User: The target is bacterial 7,8-dihydroneopterin aldolase.

Target sequence: MDKIIIKNMRLYGYHGVLEEEKRIGQKFFVDLEIYLDLEKASMSDNLNDTVNYAKIYEKVEFINRNQKYDLIEKFAGDIAKEILKYDKVKNVRVTVKKPEVPIPGQLDYVAVEIYR

Starting nanobody, numbered sequentially along the chain: QVQLQESGGGLVQPGGSLRLSCAASGFTFSSYQMSWVRQAPGKGLEVVSDILAFGDLAYYADSVRGRFTISRDNAKNTLYLQMNSLKPEDTAVYYCAKIPYGGGPLGFDYRGPGTQVTVSS

In silico complex, binder last:
Amino acid sequence: MDKIIIKNMRLYGYHGVLEEEKRIGQKFFVDLEIYLDLEKASMSDNLNDTVNYAKIYEKVEFINRNQKYDLIEKFAGDIAKEILKYDKVKNVRVTVKKPEVPIPGQLDYVAVEIYR
Amino acid sequence: QVQLQESGGGLVQPGGSLRLSCAASGFTFSSYQMSWVRQAPGKGLEVVSDILAFGDLAYYADSVRGRFTISRDNAKNTLYLQMNSLKPEDTAVYYCAKIPYGGGPLGFDYRGPGTQVTVSS
């Protein structure tokens, strides 16, 4: 199935259950796979036949900036909800990575990945 | 060099209206989300309103929702804030601010010198 990929969106957000996370903030990384039929756009060269990924990027930044989630699951869910409002979009995969987790241990990141 | 210059502040009675403007230069204005932030006497900075680069969606702080309207004219590189039904609590210095891609610890990377809004009898 055809898809639009937006990979490794670097965002500064205030998501987390800890008060310090909500006050200080941290970096998050978002990957998107947006599933839609690209055949018509590939033949027409017309923006109206696809989804504008610049607008998708801007909406994700807007959600990130204007919400303080406890759970990155909810953050990912709200991103998916906004992208699915585009009629042409069949499905979306959203990955949210949180590299600075408050866990006693050594790891690169915790992430959630949802498919809708 | 990024430059932001606010104007339109002043003294106004409670219930009155003001329209703030911000002239932007030194960057591609139409590519960035923009913000109005304010600082009341003795208080920290408060985000009043944000607007997307395309201008099709805006955020408002609860304290101003329904009374203030943010807008932008990308052809004129200008950001606006229409402030209606002004209250004494709206008294502050209002700053036009540029939001960096992906955000950051301050929420903006550049701001103007600000314009004073005073709401008093």
């Amino acid at each position: 199935m055809d898809k639009i990929i937006i990979k490794n969106m670097r965002l500064y957000g205030y998501h987390g259950v800890l008060e310090e996370e909500k006050r200080i903030g941290q970096k998050f990384f978002v990957d998107l796979e947006i599933y839609l039929d690209l055949e018509k756009a590939s033949m027409s060269d017309n923006l109206n036949d696809t989804v504008n990924y610049a607008k998708i990027y801007e909406k994700v930044e807007f959600i990130n900036r204007n919400q303080k989630y406890d759970l990155i699951e909810k953050f990912a869910g709200d991103i998916a909800k906004e992208i699915l409002k585009y009629d042409k979009v069949k499905n979306v995969r959203v990955t949210v990575k949180k590299p600075e987790v408050p866990i006693p241990g050594q790891l690169d990141y915790v992430a959630v990945e949802i498919y809708r | 060099q990024v430059q932001l210059q606010e104007s339109g502040g002043g003294l106004v009675q409670p219930g009155g209206s003001l329209r703030l403007s911000c002239a932007a230069s030194g960057f591609t204005f139409s590519s960035y989300q923009m913000s109005w932030v304010r600082q009341a006497p003795g208080k920290g900075l408060e985000v009043v309103s944000d607007i997307l680069a395309f201008g099709d969606l805006a955020y408002y702080a609860d304290s101003v929702r329904g009374r203030f309207t943010i807008s932008r004219d990308n052809a004129k590189n200008t950001l606006y804030l229409q402030m209606n039904s002004l209250k004494p609590e709206d008294t502050a210095v209002y700053y036009c601010a540029k939001i960096p891609y992906g955000g950051g610890p301050l929420g903006f990377d550049y701001r103007g010198p600000g314009t004073q809004v005073t709401v008093s009898s």

Expert: All structures and binding effects here are computed rather than measured, so they may be mistaken.

User: What does Ala53Gly do in the binder's CDR2 loop?

Expert: The modelled interaction stays about the same. Glycine removes a methyl group and frees the backbone, but neither version can be placed reliably on the target, so there are no contacts to compare. The starting design remains the incumbent, the best so far.

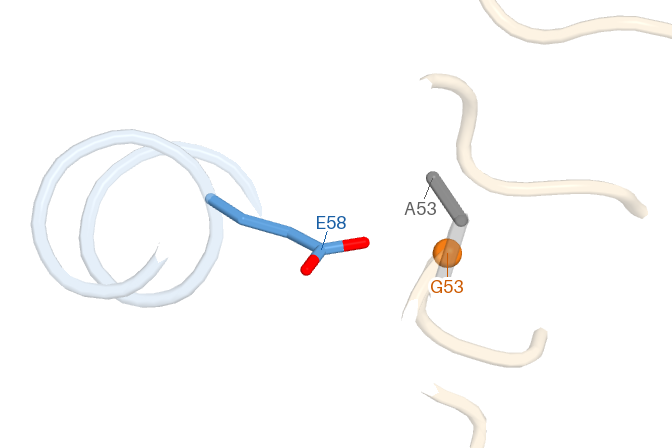
Ala53Gly beside target Glu58, with the old side chain in gray, the new one in orange and target residues in blue. Here and below, any dashes link polar atoms that lie close in one sampled model; the text follows the consensus of the predictions, so the two can differ.

User: What about Gly104Tyr in CDR3?

Expert: It weakens the modelled interaction and is dropped. A large aromatic residue replaces a flexible one, though with the binding geometry uncertain before and after, the cause is unclear.

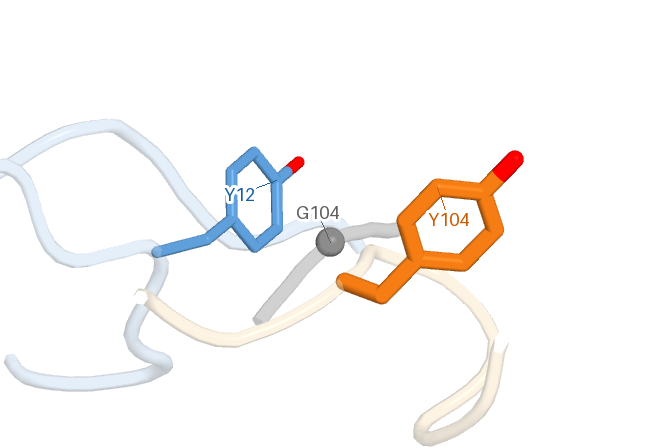
Gly104Tyr, shown with target Tyr12.

User: And Pro105Glu, next along the loop?

Expert: Predicted binding gets weaker, so proline stays. Glutamate adds a negative charge and removes a backbone constraint. Either might matter, but neither design has a dependable placement to settle the question.

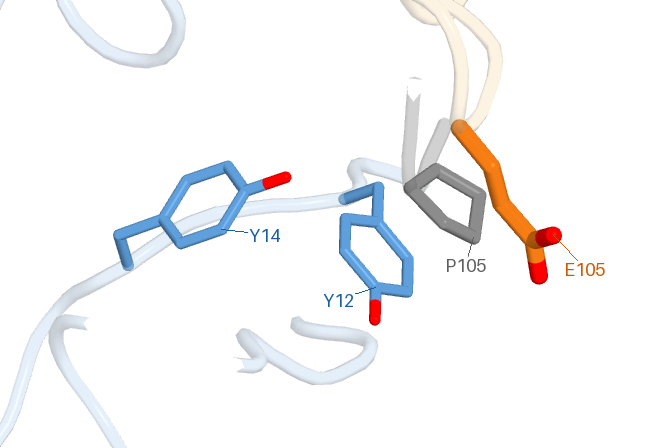
Pro105Glu with target Tyr12 and Tyr14.

User: How does Gly102Phe fare in CDR3?

Expert: This mutant has a weaker modelled interaction than the incumbent. It adds a bulky hydrophobic ring, but both complexes are too uncertain to blame a particular contact.

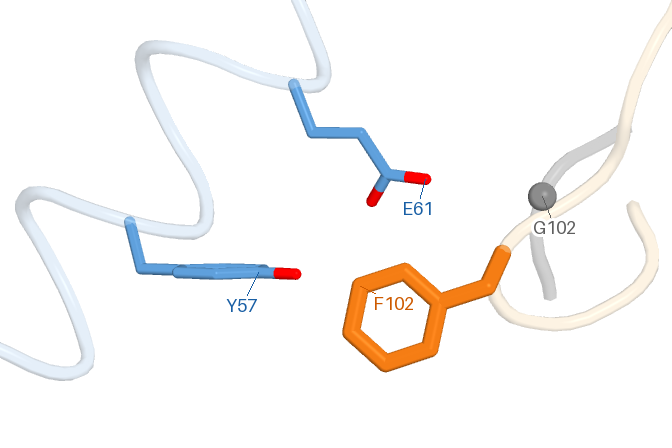
Gly102Phe near target Tyr57 and Glu61, with the old binder superimposed on the new pose.

User: What happens with Phe54Pro in CDR2?

Expert: The computed interaction weakens, and phenylalanine is retained. Proline removes aromatic surface and restricts the backbone, although without a reliable arrangement for either design these are only possible reasons.

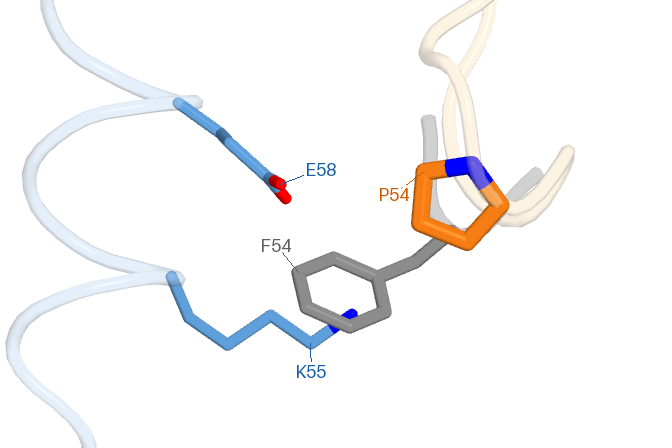
Phe54Pro alongside target Lys55 and Glu58.

User: What does Gly102Thr give?

Expert: A weaker modelled interaction, so the incumbent stands. Threonine branches close to the backbone and may limit the shapes CDR3 can take, but there are no trustworthy contacts to check that against.

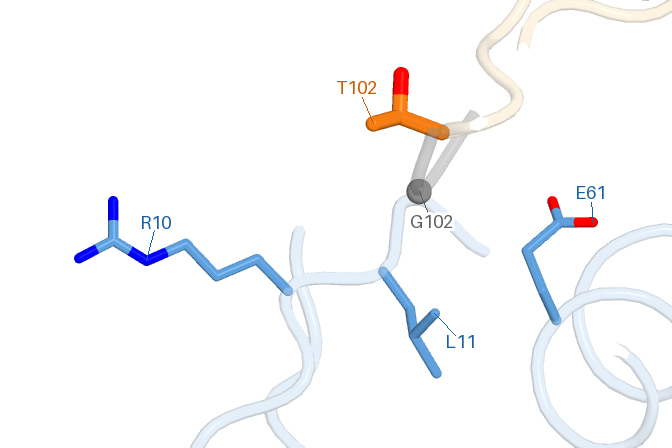
Gly102Thr with target Arg10, Leu11 and Glu61.

User: And Phe54Tyr?

Expert: Predicted binding is essentially unchanged, and the substitution is not kept. The placement remains uncertain. Since tyrosine preserves the aromatic ring and proline does not, the position may prefer such a ring, or simply a less restricted backbone.

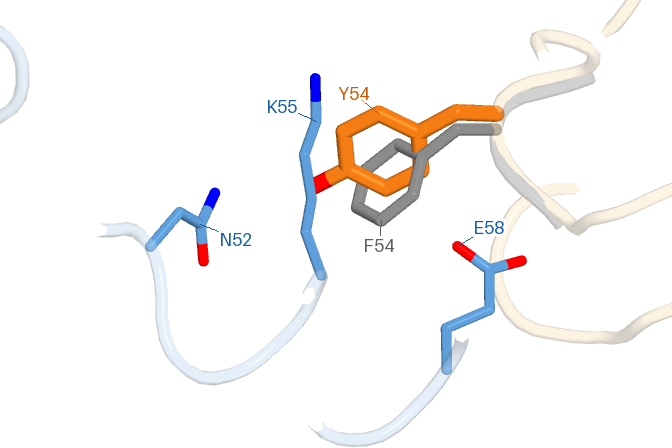
Phe54Tyr among target Asn52, Lys55 and Glu58.

User: What is the effect of Tyr101Arg in CDR3?

Expert: The modelled interaction gets stronger, and this mutant becomes the incumbent. The tyrosine version has no well-defined place on the target, whereas the mutant does, with binder Arg101 forming a salt bridge to target Glu61. A long, positively charged side chain suits this acidic helix residue, and the pairing plausibly helps anchor the loop.

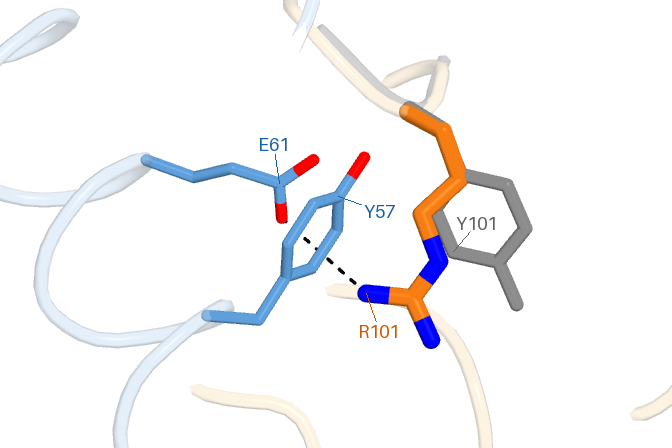
Tyr101Arg with target Tyr57 and Glu61.

User: With Arg101 in place, what does Gly102Asp do?

Expert: It makes the modelled interaction far weaker. In the incumbent, the backbone of binder Gly102 hydrogen-bonds to the backbone of target Tyr12 and to target Glu61. With aspartate, the binder no longer docks convincingly. A side chain may obstruct that close approach, and repulsion from Glu61 could add to the cost.

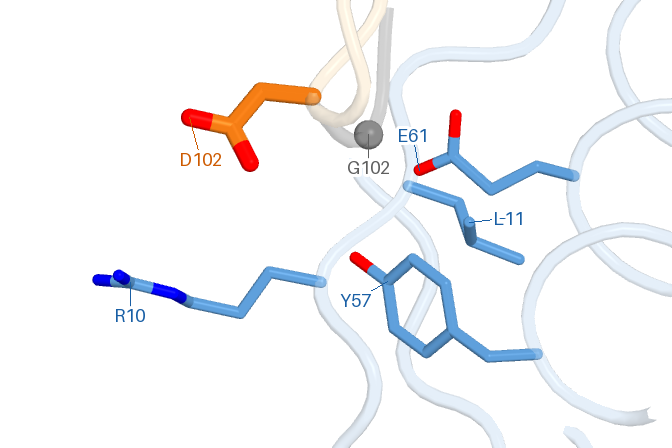
Gly102Asp among target Arg10, Leu11, Tyr57 and Glu61.

User: How about Ala53Asn?

Expert: The computed interaction holds about level, so alanine stays. Binder Ala53 hydrogen-bonds to target Glu58 through its backbone; asparagine also bonds to that glutamate and rests against it. Elsewhere, binder Gln33 trades its packing against target Glu58 for Phe62, and binder Asp56 gains a salt bridge to target Lys59. These rearrangements bring no clear net benefit.

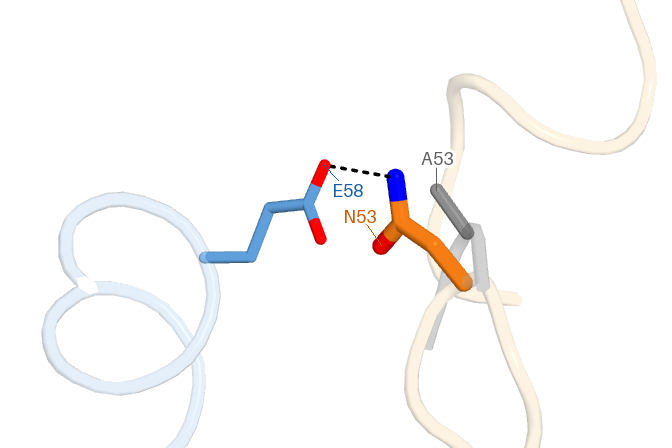
Ala53Asn next to target Glu58.

User: What does Gly102Phe do on the Arg101 background?

Expert: Predicted binding becomes much weaker. The mutant has no reliable placement, so the glycine's backbone bonds to target Tyr12 and Glu61 can no longer be assigned. The ring probably cannot fit where the loop meets the target's strand.

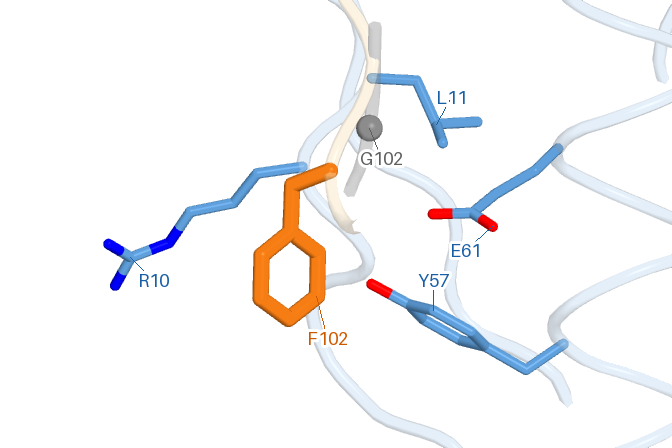
Gly102Phe superimposed on the earlier design's pose, with target Arg10, Leu11, Tyr57 and Glu61.

User: And a smaller side chain there, Gly102Ala?

Expert: The modelled interaction is again far weaker, and glycine stays. A methyl group is enough to turn the hydrogen-bonded arrangement at target Tyr12 and Glu61 into an uncertain one. This suggests that the position either has no room for a side chain or needs backbone angles that glycine adopts most easily.

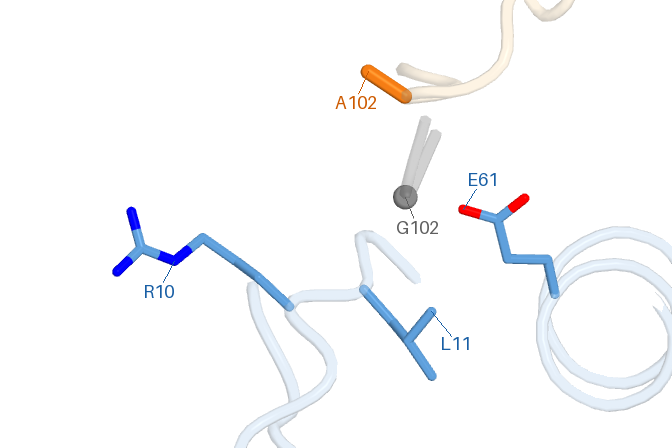
Gly102Ala near target Arg10, Leu11 and Glu61.

User: What comes of Ile99Tyr, earlier in CDR3?

Expert: The computed interaction weakens sharply, leaving the incumbent in place. Binder Ile99 lies against target Arg65, while the tyrosine mutant finds no convincing orientation. A compact aliphatic side chain may fit beside the arginine in a way that a longer, rigid ring cannot.

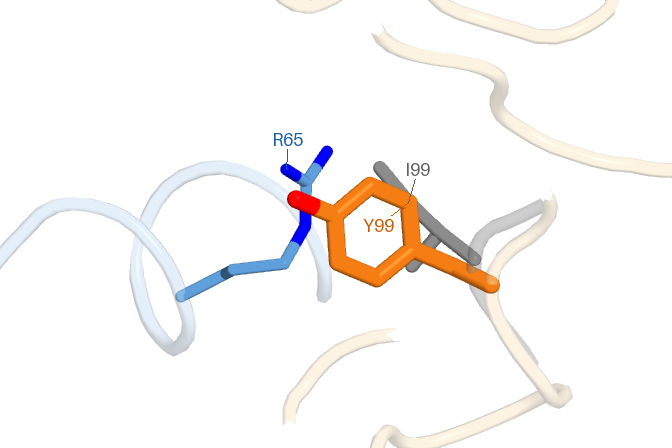
Ile99Tyr beside target Arg65.

User: What about Leu52Ser in CDR2?

Expert: The modelled interaction gets far stronger, making Tyr101Arg+Leu52Ser the incumbent. Leucine touches target Glu58 and Phe62; serine keeps those contacts and adds a hydrogen bond to Glu58. Binder Gln33 gives up its packing and hydrogen bond at target Glu58 to lie against Phe62. Target Lys59 also gains a salt bridge from binder Asp56 and contact with binder Leu57. The hydroxyl could be helping, or the smaller residue could let CDR2 settle better on the helix.

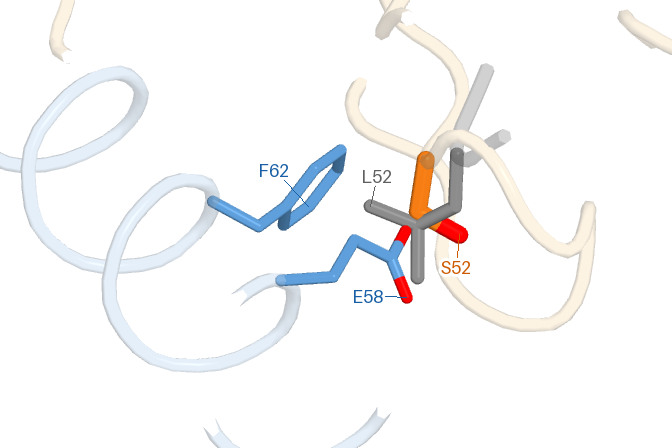
Leu52Ser with target Glu58 and Phe62.

User: What happens when Ser52Ala removes that hydroxyl?

Expert: Predicted binding hardly moves, and serine is carried forward. Alanine still sits against target Glu58 and Phe62 but lacks the hydrogen bond. That bond therefore seems dispensable, and the advantage over leucine more likely comes from reduced bulk.

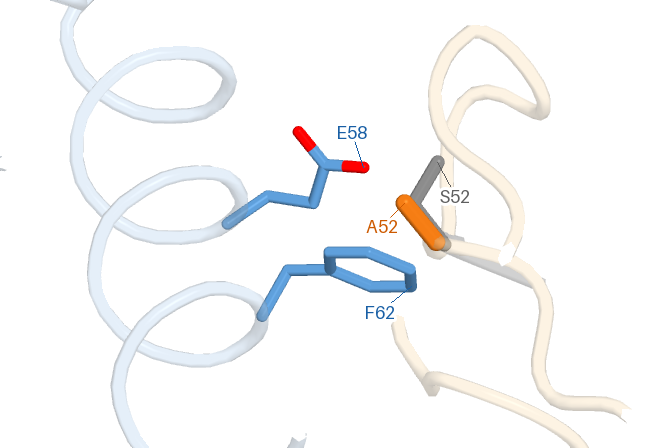
Ser52Ala alongside target Glu58 and Phe62.

User: How does Gly102Thr behave in this incumbent?

Expert: It leaves the modelled interaction much weaker. The glycine's backbone bonds to target Tyr12 and Glu61 vanish, and threonine makes no lasting contact in their place. Binder Asp50 also loses its packing against target Arg65, suggesting that the disturbance spreads beyond CDR3.

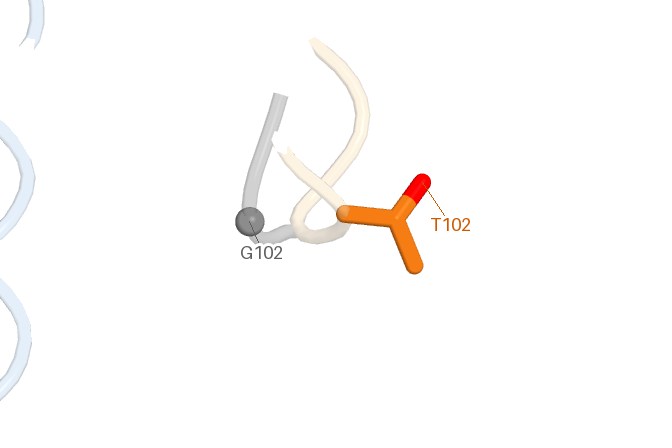
Gly102Thr, with the old binder superimposed on the new pose and no target residue near enough to draw.

User: And Ala53Gly, now that Ser52 and Arg101 are present?

Expert: The modelled interaction strengthens, and this mutant takes over as incumbent. Glycine keeps the backbone hydrogen bond to target Glu58 but loses alanine's packing against it, and the salt bridge from binder Asp56 to target Lys59 disappears. These contacts do not explain the gain, though added backbone freedom might. The same substitution is neutral in the starting design, so its value appears to depend on the rest of the sequence.

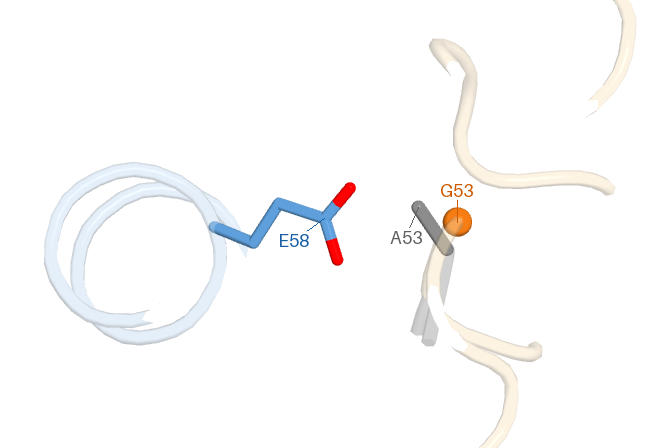
Ala53Gly next to target Glu58.

User: What does Gly104Pro do?

Expert: Computed binding is far weaker, so the substitution is rejected. Binder Gly104 only grazes target Tyr12 and Tyr14, and proline holds no persistent contact. Packing is lost between binder Asp50 and target Arg65, binder Phe54 and target Ala54, and binder Arg101 and target Tyr57, although binder Asp56 regains its salt bridge to target Lys59. Proline may reshape the loop and shift the whole binder.

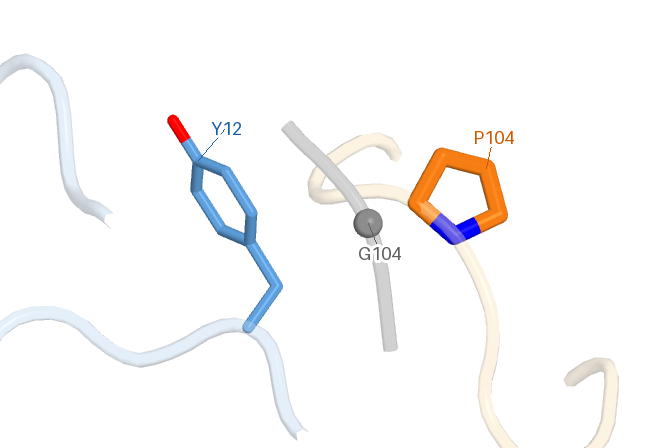
Gly104Pro, shown with target Tyr12.

User: Which design comes out best overall?

Expert: Leu52Ser+Ala53Gly+Tyr101Arg, whose modelled interaction is far stronger than the starting design's. Its interface is predicted with moderate confidence.

Its sequence: QVQLQESGGGLVQPGGSLRLSCAASGFTFSSYQMSWVRQAPGKGLEVVSDISGFGDLAYYADSVRGRFTISRDNAKNTLYLQMNSLKPEDTAVYYCAKIPRGGGPLGFDYRGPGTQVTVSS

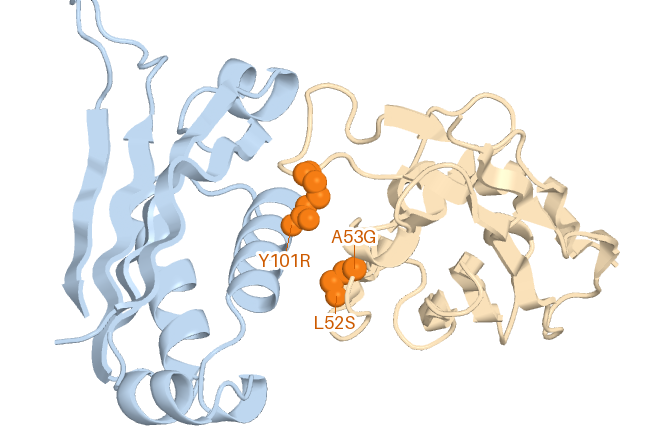
The whole final complex, with the target in pale blue, the binder in pale orange and the side chains that differ from the start as orange spheres.

User: What does this target want from a binder?

Expert: The predictions favor a binder that covers the target's helix from Ala54 to Asn66 and brings CDR3 against the strand at Tyr12. In CDR3, they favor arginine at 101, pairing with target Glu61 and lying against Tyr57, and glycine at 102, whose backbone bonds to target Tyr12 and Glu61. Binder Pro105 rests on target Tyr12 and makes a backbone hydrogen bond to Tyr14. Target Arg65 is held by the binder's aliphatic Ile99, the backbone of Gly107 and a salt bridge from acidic Asp50, which also hydrogen-bonds to target Asn66.

In CDR2, the predictions favor small residues: serine or alanine at 52 and glycine at 53. The backbones of binder Gly53 and Phe54 bond to target Glu58, and aromatic Phe54 lies against target Ala54, Lys55 and Glu58. Target Phe62 is surrounded by binder Gln33, Asp50, Ser52, Leu57 and Tyr59.

The predictions argue against replacing binder Gly102, even with alanine, and against leucine at 52, tyrosine at 99 and proline at 104. Proline at 54, tyrosine at 104 and glutamate at 105 are also disfavored, though that evidence comes only from the poorly placed starting design. An extra salt bridge is no guide by itself: the one from binder Asp56 to target Lys59 appears with stronger, unchanged and weaker predicted binding, and the best design leaves Asp56 near the like charge of target Glu58. The more consistent preference is for small residues where the binder's backbone meets the target, with complementary charges facing target Glu61 and Arg65.